The binding site on large ribosomal subunit protein bL21c posed a mixed chemical problem: its β-strands displayed aromatic and aliphatic side chains beside charged and polar ones. A binder, here a nanobody, had to cover the nonpolar surface while leaving the polar groups either paired or in water.

Target sequence: MLYAIIEASGKQLWIEPGFFYDLNRIEANPGDSIFFERVLLVKNNEEILVGNPCLSRVKVEATVLRHLRAKKVLVYKMKPKKGTRLKQGHRQDLTRIMINSIHINNKVVTK

Starting nanobody: QVQLQESGGGLVQPGGSLRLSCAASGTISSLYSAGWYRQAPGKERELVASINWPDQTDYAESVEGRFTISRDNVKNTLYLQMNSLKPEDTAMYYCRDFATNSWGQGTQVTVSS

Predicted complex (target, then binder):
Amino acid sequence: MLYAIIEASGKQLWIEPGFFYDLNRIEANPGDSIFFERVLLVKNNEEILVGNPCLSRVKVEATVLRHLRAKKVLVYKMKPKKGTRLKQGHRQDLTRIMINSIHINNKVVTK
Amino acid sequence: QVQLQESGGGLVQPGGSLRLSCAASGTISSLYSAGWYRQAPGKERELVASINWPDQTDYAESVEGRFTISRDNVKNTLYLQMNSLKPEDTAMYYCRDFATNSWGQGTQVTVSS
Repeated sequence: MLYAIIEASGKQLWIEPGFFYDLNRIEANPGDSIFFERVLLVKNNEEILVGNPCLSRVKVEATVLRHLRAKKVLVYKMKPKKGTRLKQGHRQDLTRIMINSIHINNKVVTK
Repeated sequence: QVQLQESGGGLVQPGGSLRLSCAASGTISSLYSAGWYRQAPGKERELVASINWPDQTDYAESVEGRFTISRDNVKNTLYLQMNSLKPEDTAMYYCRDFATNSWGQGTQVTVSS
């Protein structure tokens, strides 16, 4: 099992190669490769590397897929009552990424 | 390493369809996470579609609803079904394996008005 825990935008994220993740907007173009360098932990099968607080020789490569806004959430669960409606829209600017690989000592770790 | 070979490009009229294929071969080839890029003359290469391990897909806005990415894990082949083609879809199309950062040589798609 291969995964890492990274810190991005002040939050900790559990990530695996080959998965999509929606993060707060990242200033990069769709199709670009980016690296997350604040890596707190890596699990590589039976081996676990834990940072203090970060693993200096570990980085995570990702590809920016696209920018999007979170779907507007209309809270109409309470709307069944007549004459009373509460509409709350919340949309956050997001960037969808795909995790390409985890690099340890500048070498790609494969599963 | 993985080697990628695109095919299925060609000349097509607007409104037509094409299906691109990208065959993966080599010591280890899975197209675990993969995508299609395109590059029109004089423009930067852009990501068109991607697919990940649990078969979730993502599309550029310009092609959503018209293009479909898919994968056959038995044949180690990535596909791009392109419907309702427009002249602006004319480009060299490239297959990419994200895990190995490998690219194919490309296949030309030309949509003539």

All structures and effects on binding were computational predictions, and none was measured. Residues were numbered sequentially along each chain, without an antibody numbering scheme. Every mutation was made in the binder, on the running best, which was initially the starting nanobody.

Asn52Val replaced a CDR2 asparagine that rested against target Phe20. The predicted verdict on binding was unfavorable. The valine reached target Phe19, Leu65 and Met98, and binder Phe98 gained a backbone hydrogen bond to target Asn100. However, binder Tyr32 left target Gly18, and binder Asp58 left target Phe20 and Leu65, suggesting that the branched side chain made its contacts at its neighbors' expense.

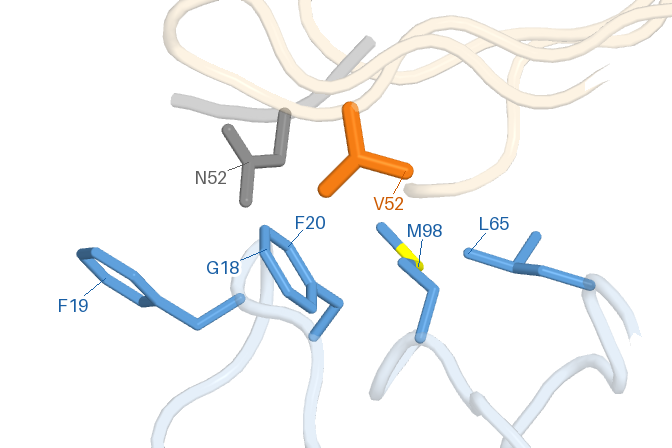
Asn52Val beside target Gly18, Phe19, Phe20, Leu65 and Met98, with the old side chain gray, the new one orange and target residues blue. Throughout, dashed lines are the polar contacts of just the one model drawn; the text goes by what most predictions agree on, which may be fewer bonds.

Gln56Arg put a positive charge on another CDR2 residue that lay against target Phe20. Swapped into the running best, it severely impaired predicted binding. The complex could not be modelled reliably, so a cause could only be guessed, such as extra length or repulsion from nearby target Arg96.

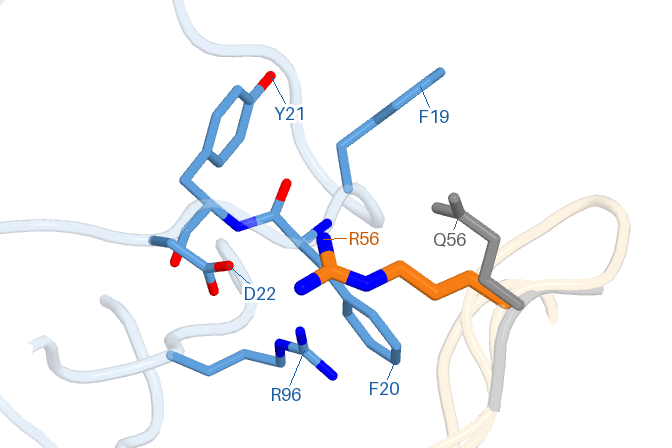
Gln56Arg laid onto the earlier design's pose, with target Phe19, Phe20, Tyr21, Asp22 and Arg96.

Thr57Trp enlarged a CDR2 residue that only grazed target Phe20. Against the running best, the variant was predicted to be a far poorer binder. No dependable binding orientation emerged, perhaps because the indole did not fit where threonine had.

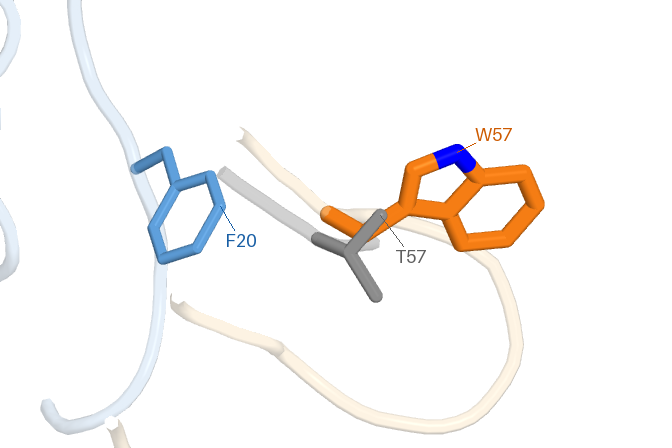
Thr57Trp beside target Phe20.

Asp58Trp replaced the CDR2 aspartate that contacted target Phe20, Leu65 and Arg66 and formed salt bridges with target Arg66 and Arg96. The swap was expected to leave a much weaker binder. Its placement became uncertain, and either added bulk or lost charge could have been responsible.

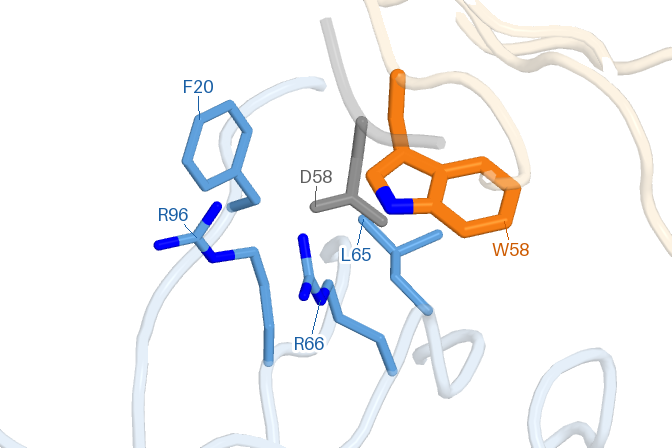
Asp58Trp beside target Phe20, Leu65, Arg66 and Arg96.

Asp58Ser exchanged the same salt-bridging aspartate for a small, uncharged residue. The computed verdict was neutral, and the mutation was not kept. Serine still touched target Phe20 and Leu65, but the position's salt bridges vanished, as did the contact of binder Trp53 with target Phe19. In apparent compensation, target Arg66 gained a backbone hydrogen bond with binder Tyr59 and a salt bridge with binder Glu64. Bulk thus seemed the likelier problem with tryptophan.

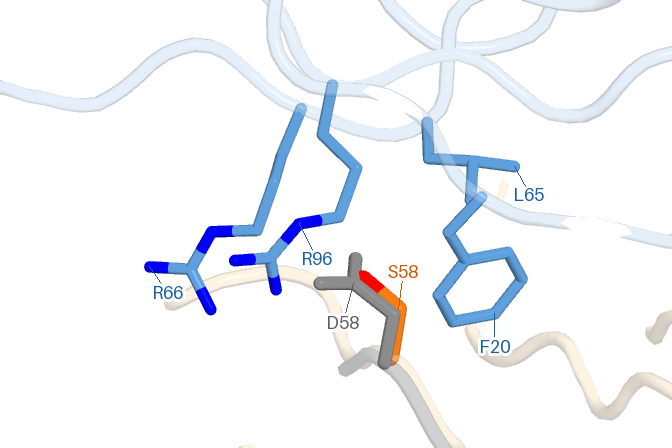
Asp58Ser beside target Phe20, Leu65, Arg66 and Arg96.

Ile51Trp altered a CDR2 residue in marginal contact with target Met98. The change sharply reduced modelled binding. No trustworthy complex was obtained; because this isoleucine usually points into a nanobody's core, tryptophan may have distorted the loop's support.

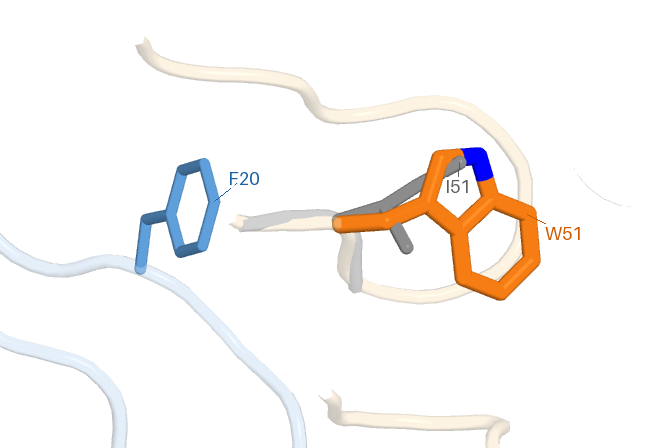
Ile51Trp laid onto the earlier design's pose, with target Phe20.

Asn52Tyr introduced an aromatic ring where asparagine met target Phe20. The variant was predicted to bind far more poorly than the running best. It could not be placed with confidence, possibly because the ring crowded the interface.

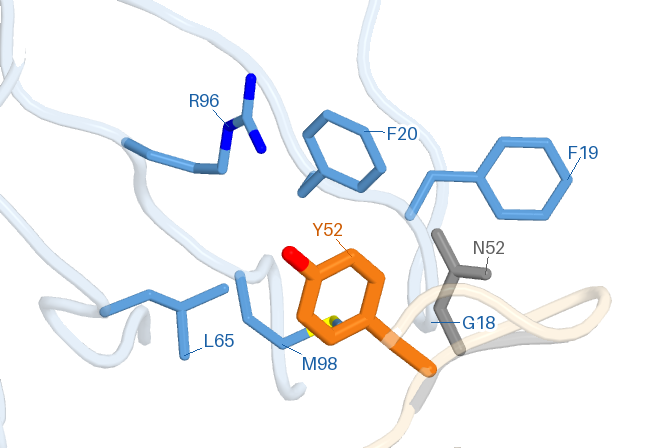
Asn52Tyr beside target Gly18, Phe19, Phe20, Leu65, Arg96 and Met98.

Asn52Phe put a ring without the hydroxyl at that same contact with target Phe20. A much weaker binder was expected from this swap. The binding geometry was again unresolved. Together with valine and tyrosine, the result suggested that position 52 suited a compact, polar side chain.

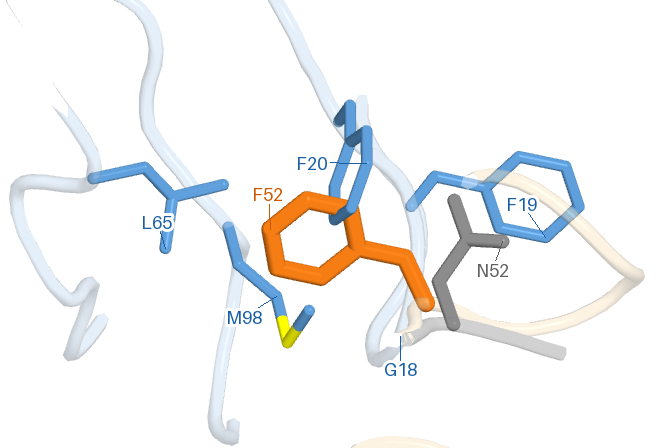
Asn52Phe laid onto the earlier design's pose, with target Gly18, Phe19, Phe20, Leu65 and Met98.

Asn52Phe+Phe98Leu combined that mutation beside target Phe20 with replacement of the CDR3 ring that covered target Thr63, Met98 and Asn100. The predicted verdict was strongly unfavorable. No reliable arrangement was found. Leucine did not rescue the phenylalanine at position 52, and its own effect could not be separated.

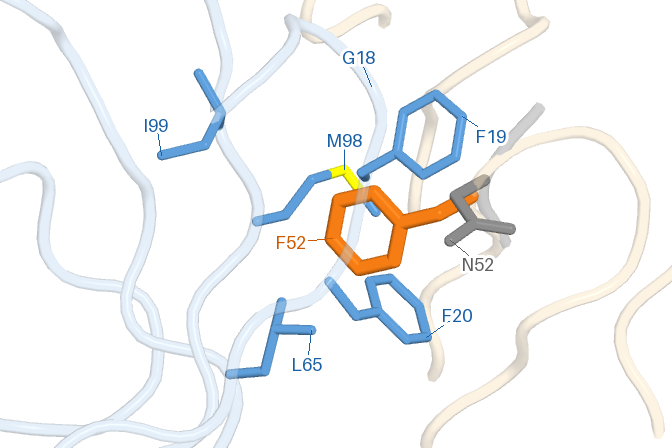
Asn52Phe from the double variant, laid onto the earlier design's pose, with target Gly18, Phe19, Phe20, Leu65, Met98 and Ile99.

Gln56Met exchanged the amide against target Phe20 for a thioether of similar length. In the running best, it greatly impaired computed binding. The model settled on no convincing complex. Since methionine is uncharged, repulsion could not explain both losses at this position; removal of glutamine's carbonyl group was one possible shared cause.

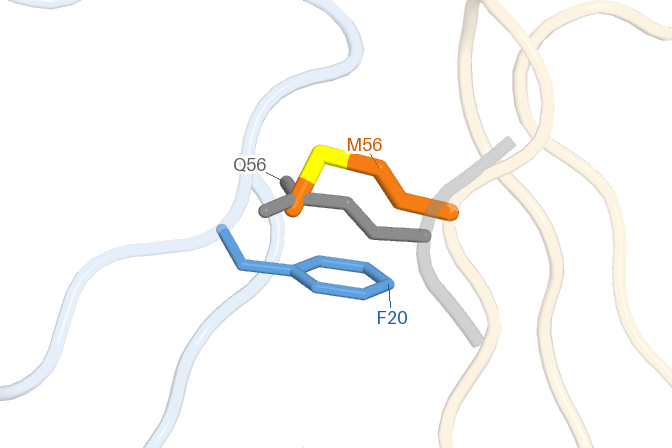
Gln56Met beside target Phe20.

Arg96Asn shortened the binder's CDR3 arginine, which hydrogen-bonded to target Ser33. Relative to the running best, the prediction was a far poorer binder. Its position on the target was uncertain, but asparagine plausibly lacked the reach to maintain that bond.

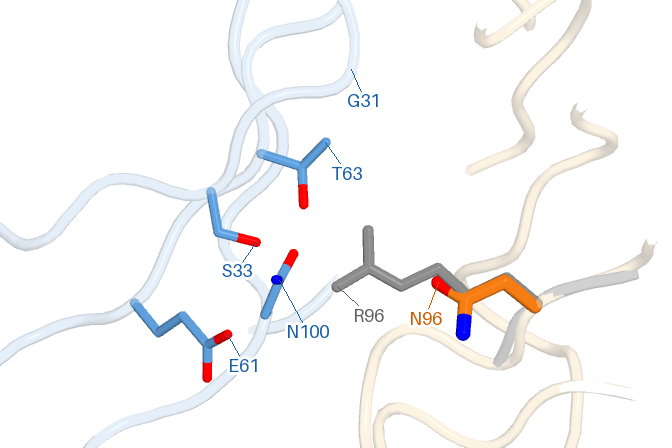
Arg96Asn laid onto the earlier design's pose, with target Gly31, Ser33, Glu61, Thr63 and Asn100.

Pro54Asn replaced a CDR2 proline that just brushed target Phe19. The swap was expected to give a stronger binder, and the variant became the running best. Asn54 settled against target Phe19, binder Asn52 reached target Met98, and binder Trp53 formed a backbone-to-backbone hydrogen bond with target Gly18. Releasing proline's constraint probably let the loop align with the target strand.

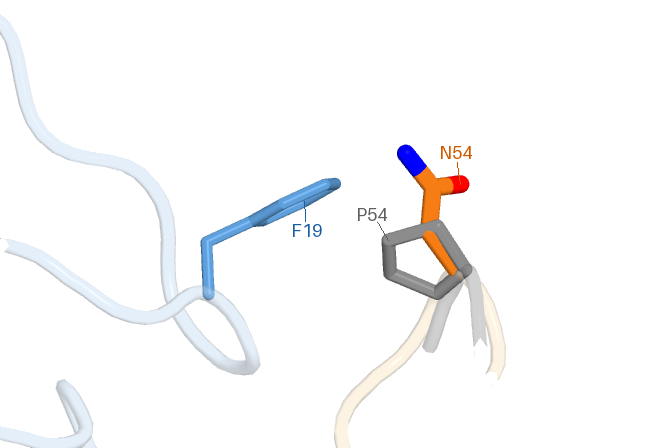
Pro54Asn beside target Phe19.

Ala99Pro stiffened a CDR3 position that lightly touched target Asn100, Ser101 and Val108. The modelled verdict was neutral, and alanine was retained. Proline made the same faint contacts, consistent with a peripheral role for this position.

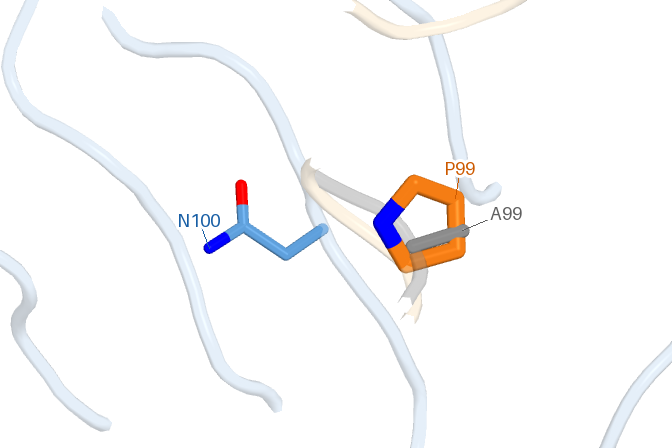
Ala99Pro beside target Asn100.

Asp58Glu added one methylene to the acid that touched target Phe20 and Leu65 and paired with target Arg66 and Arg96. Swapped into the running best, it boosted predicted binding and was carried forward with Pro54Asn. Glutamate kept both salt bridges and also lay against target Arg96, although binder Asn52 lost contact with target Met98. The extra reach likely improved the fit to the arginine pair without tryptophan's bulk.

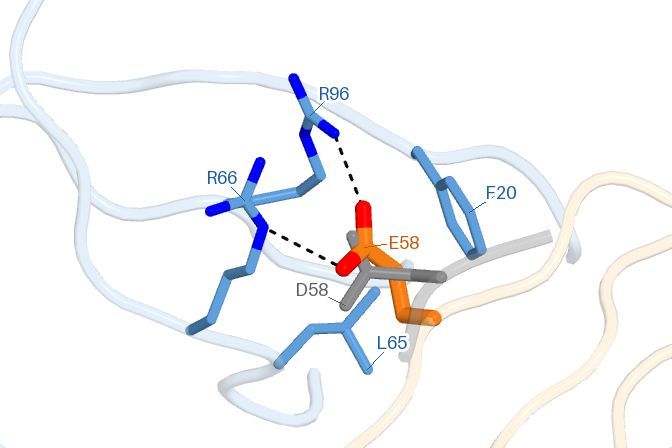
Asp58Glu beside target Phe20, Leu65, Arg66 and Arg96.

Trp53Arg+Gln56Glu changed two CDR2 residues: the tryptophan that contacted target Phe19 and bonded through its backbone to target Gly18, and the glutamine against target Phe20. The pair was predicted to make a better binder, and both entered the running best. Arg53 preserved the tryptophan's interactions, added packing against target Gly18 and hydrogen-bonded to the backbone of target Pro17, whereas Glu56 only skimmed target Phe20. Target Gly31 lost its contacts with binder framework residues Tyr37 and Leu47 but gained a hydrogen bond from binder Arg96. Binder Ser33 and Phe98 also reached target Gly18 and Leu65, respectively. The nanobody appeared to have shifted its seating, and neither mutation could be credited alone.

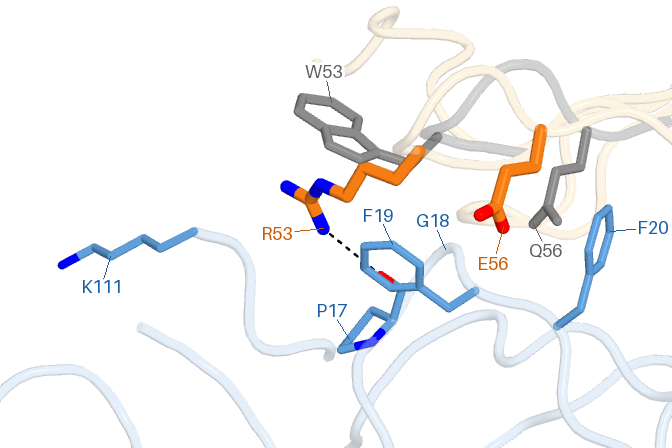
Trp53Arg+Gln56Glu beside target Pro17, Gly18, Phe19, Phe20 and Lys111.

Phe98Ser removed the ring from a CDR3 residue that now covered target Thr63, Leu65 and Met98 and made a backbone hydrogen bond to target Asn100. The swap was expected to weaken binding and was dropped. Serine touched only target Asn100. Hydrogen bonds from binder Arg96 to target Gly31, and from binder Asn101 to target Ser33 and Glu61, were lost, although binder Tyr37, Leu47 and Glu56 regained packing. The ring probably both buried nonpolar surface and held CDR3 in place.

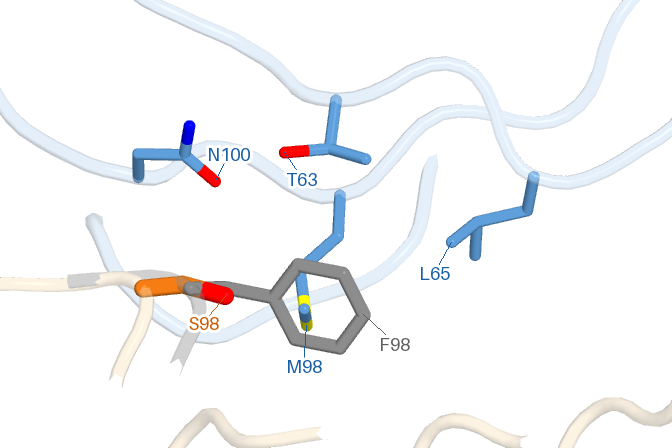
Phe98Ser beside target Thr63, Leu65, Met98 and Asn100.

Ser33Ala removed the hydroxyl from the binder's CDR1 serine, which contacted target Gly18 and Met98. The predicted verdict was neutral, so serine stayed. Alanine retained only the contact with target Met98, implying that the hydroxyl contributed little.

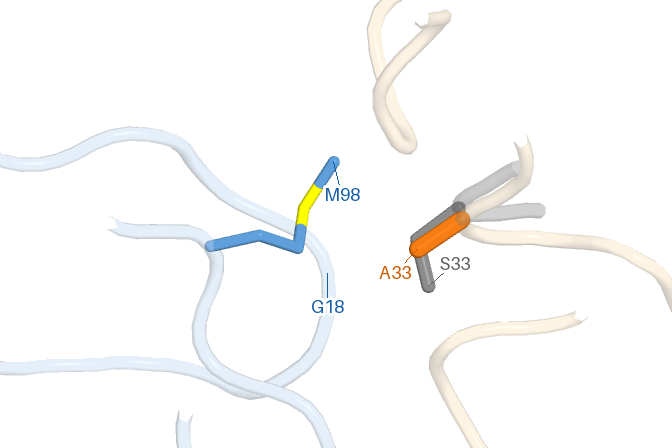
Ser33Ala beside target Gly18 and Met98.

The best design overall was Trp53Arg+Pro54Asn+Gln56Glu+Asp58Glu, with every mutation in CDR2. It was predicted to bind far better than the starting nanobody, and its interface was modelled with confidence.

Final sequence: QVQLQESGGGLVQPGGSLRLSCAASGTISSLYSAGWYRQAPGKERELVASINRNDETEYAESVEGRFTISRDNVKNTLYLQMNSLKPEDTAMYYCRDFATNSWGQGTQVTVSS

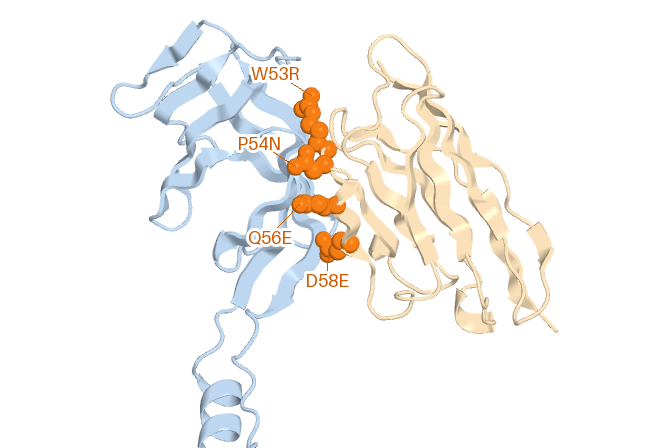
The whole final complex, with the target pale blue, the binder pale orange and side chains that differ from the start as orange spheres.

The predictions favored a binder whose CDR2 followed target Pro17 through Phe20 while CDR3 covered target Thr63, Leu65 and Met98. In CDR2, they preferred a compact, polar asparagine at 52, asparagine over proline at 54, and glutamate at 58 facing target Arg66 and Arg96. Arginine at 53 and glutamate at 56 were favored as a pair. In CDR3, they favored phenylalanine at 98 and a long hydrogen-bond donor, arginine, at 96, with binder Asn101 bonding to target Ser33 and Glu61. Alanine at binder position 33 and proline at 99 were tolerated without benefit. The predictions argued against tryptophan at 51, 57 or 58, valine or aromatic rings at 52, arginine or methionine at 56, and short polar replacements at 96 or 98.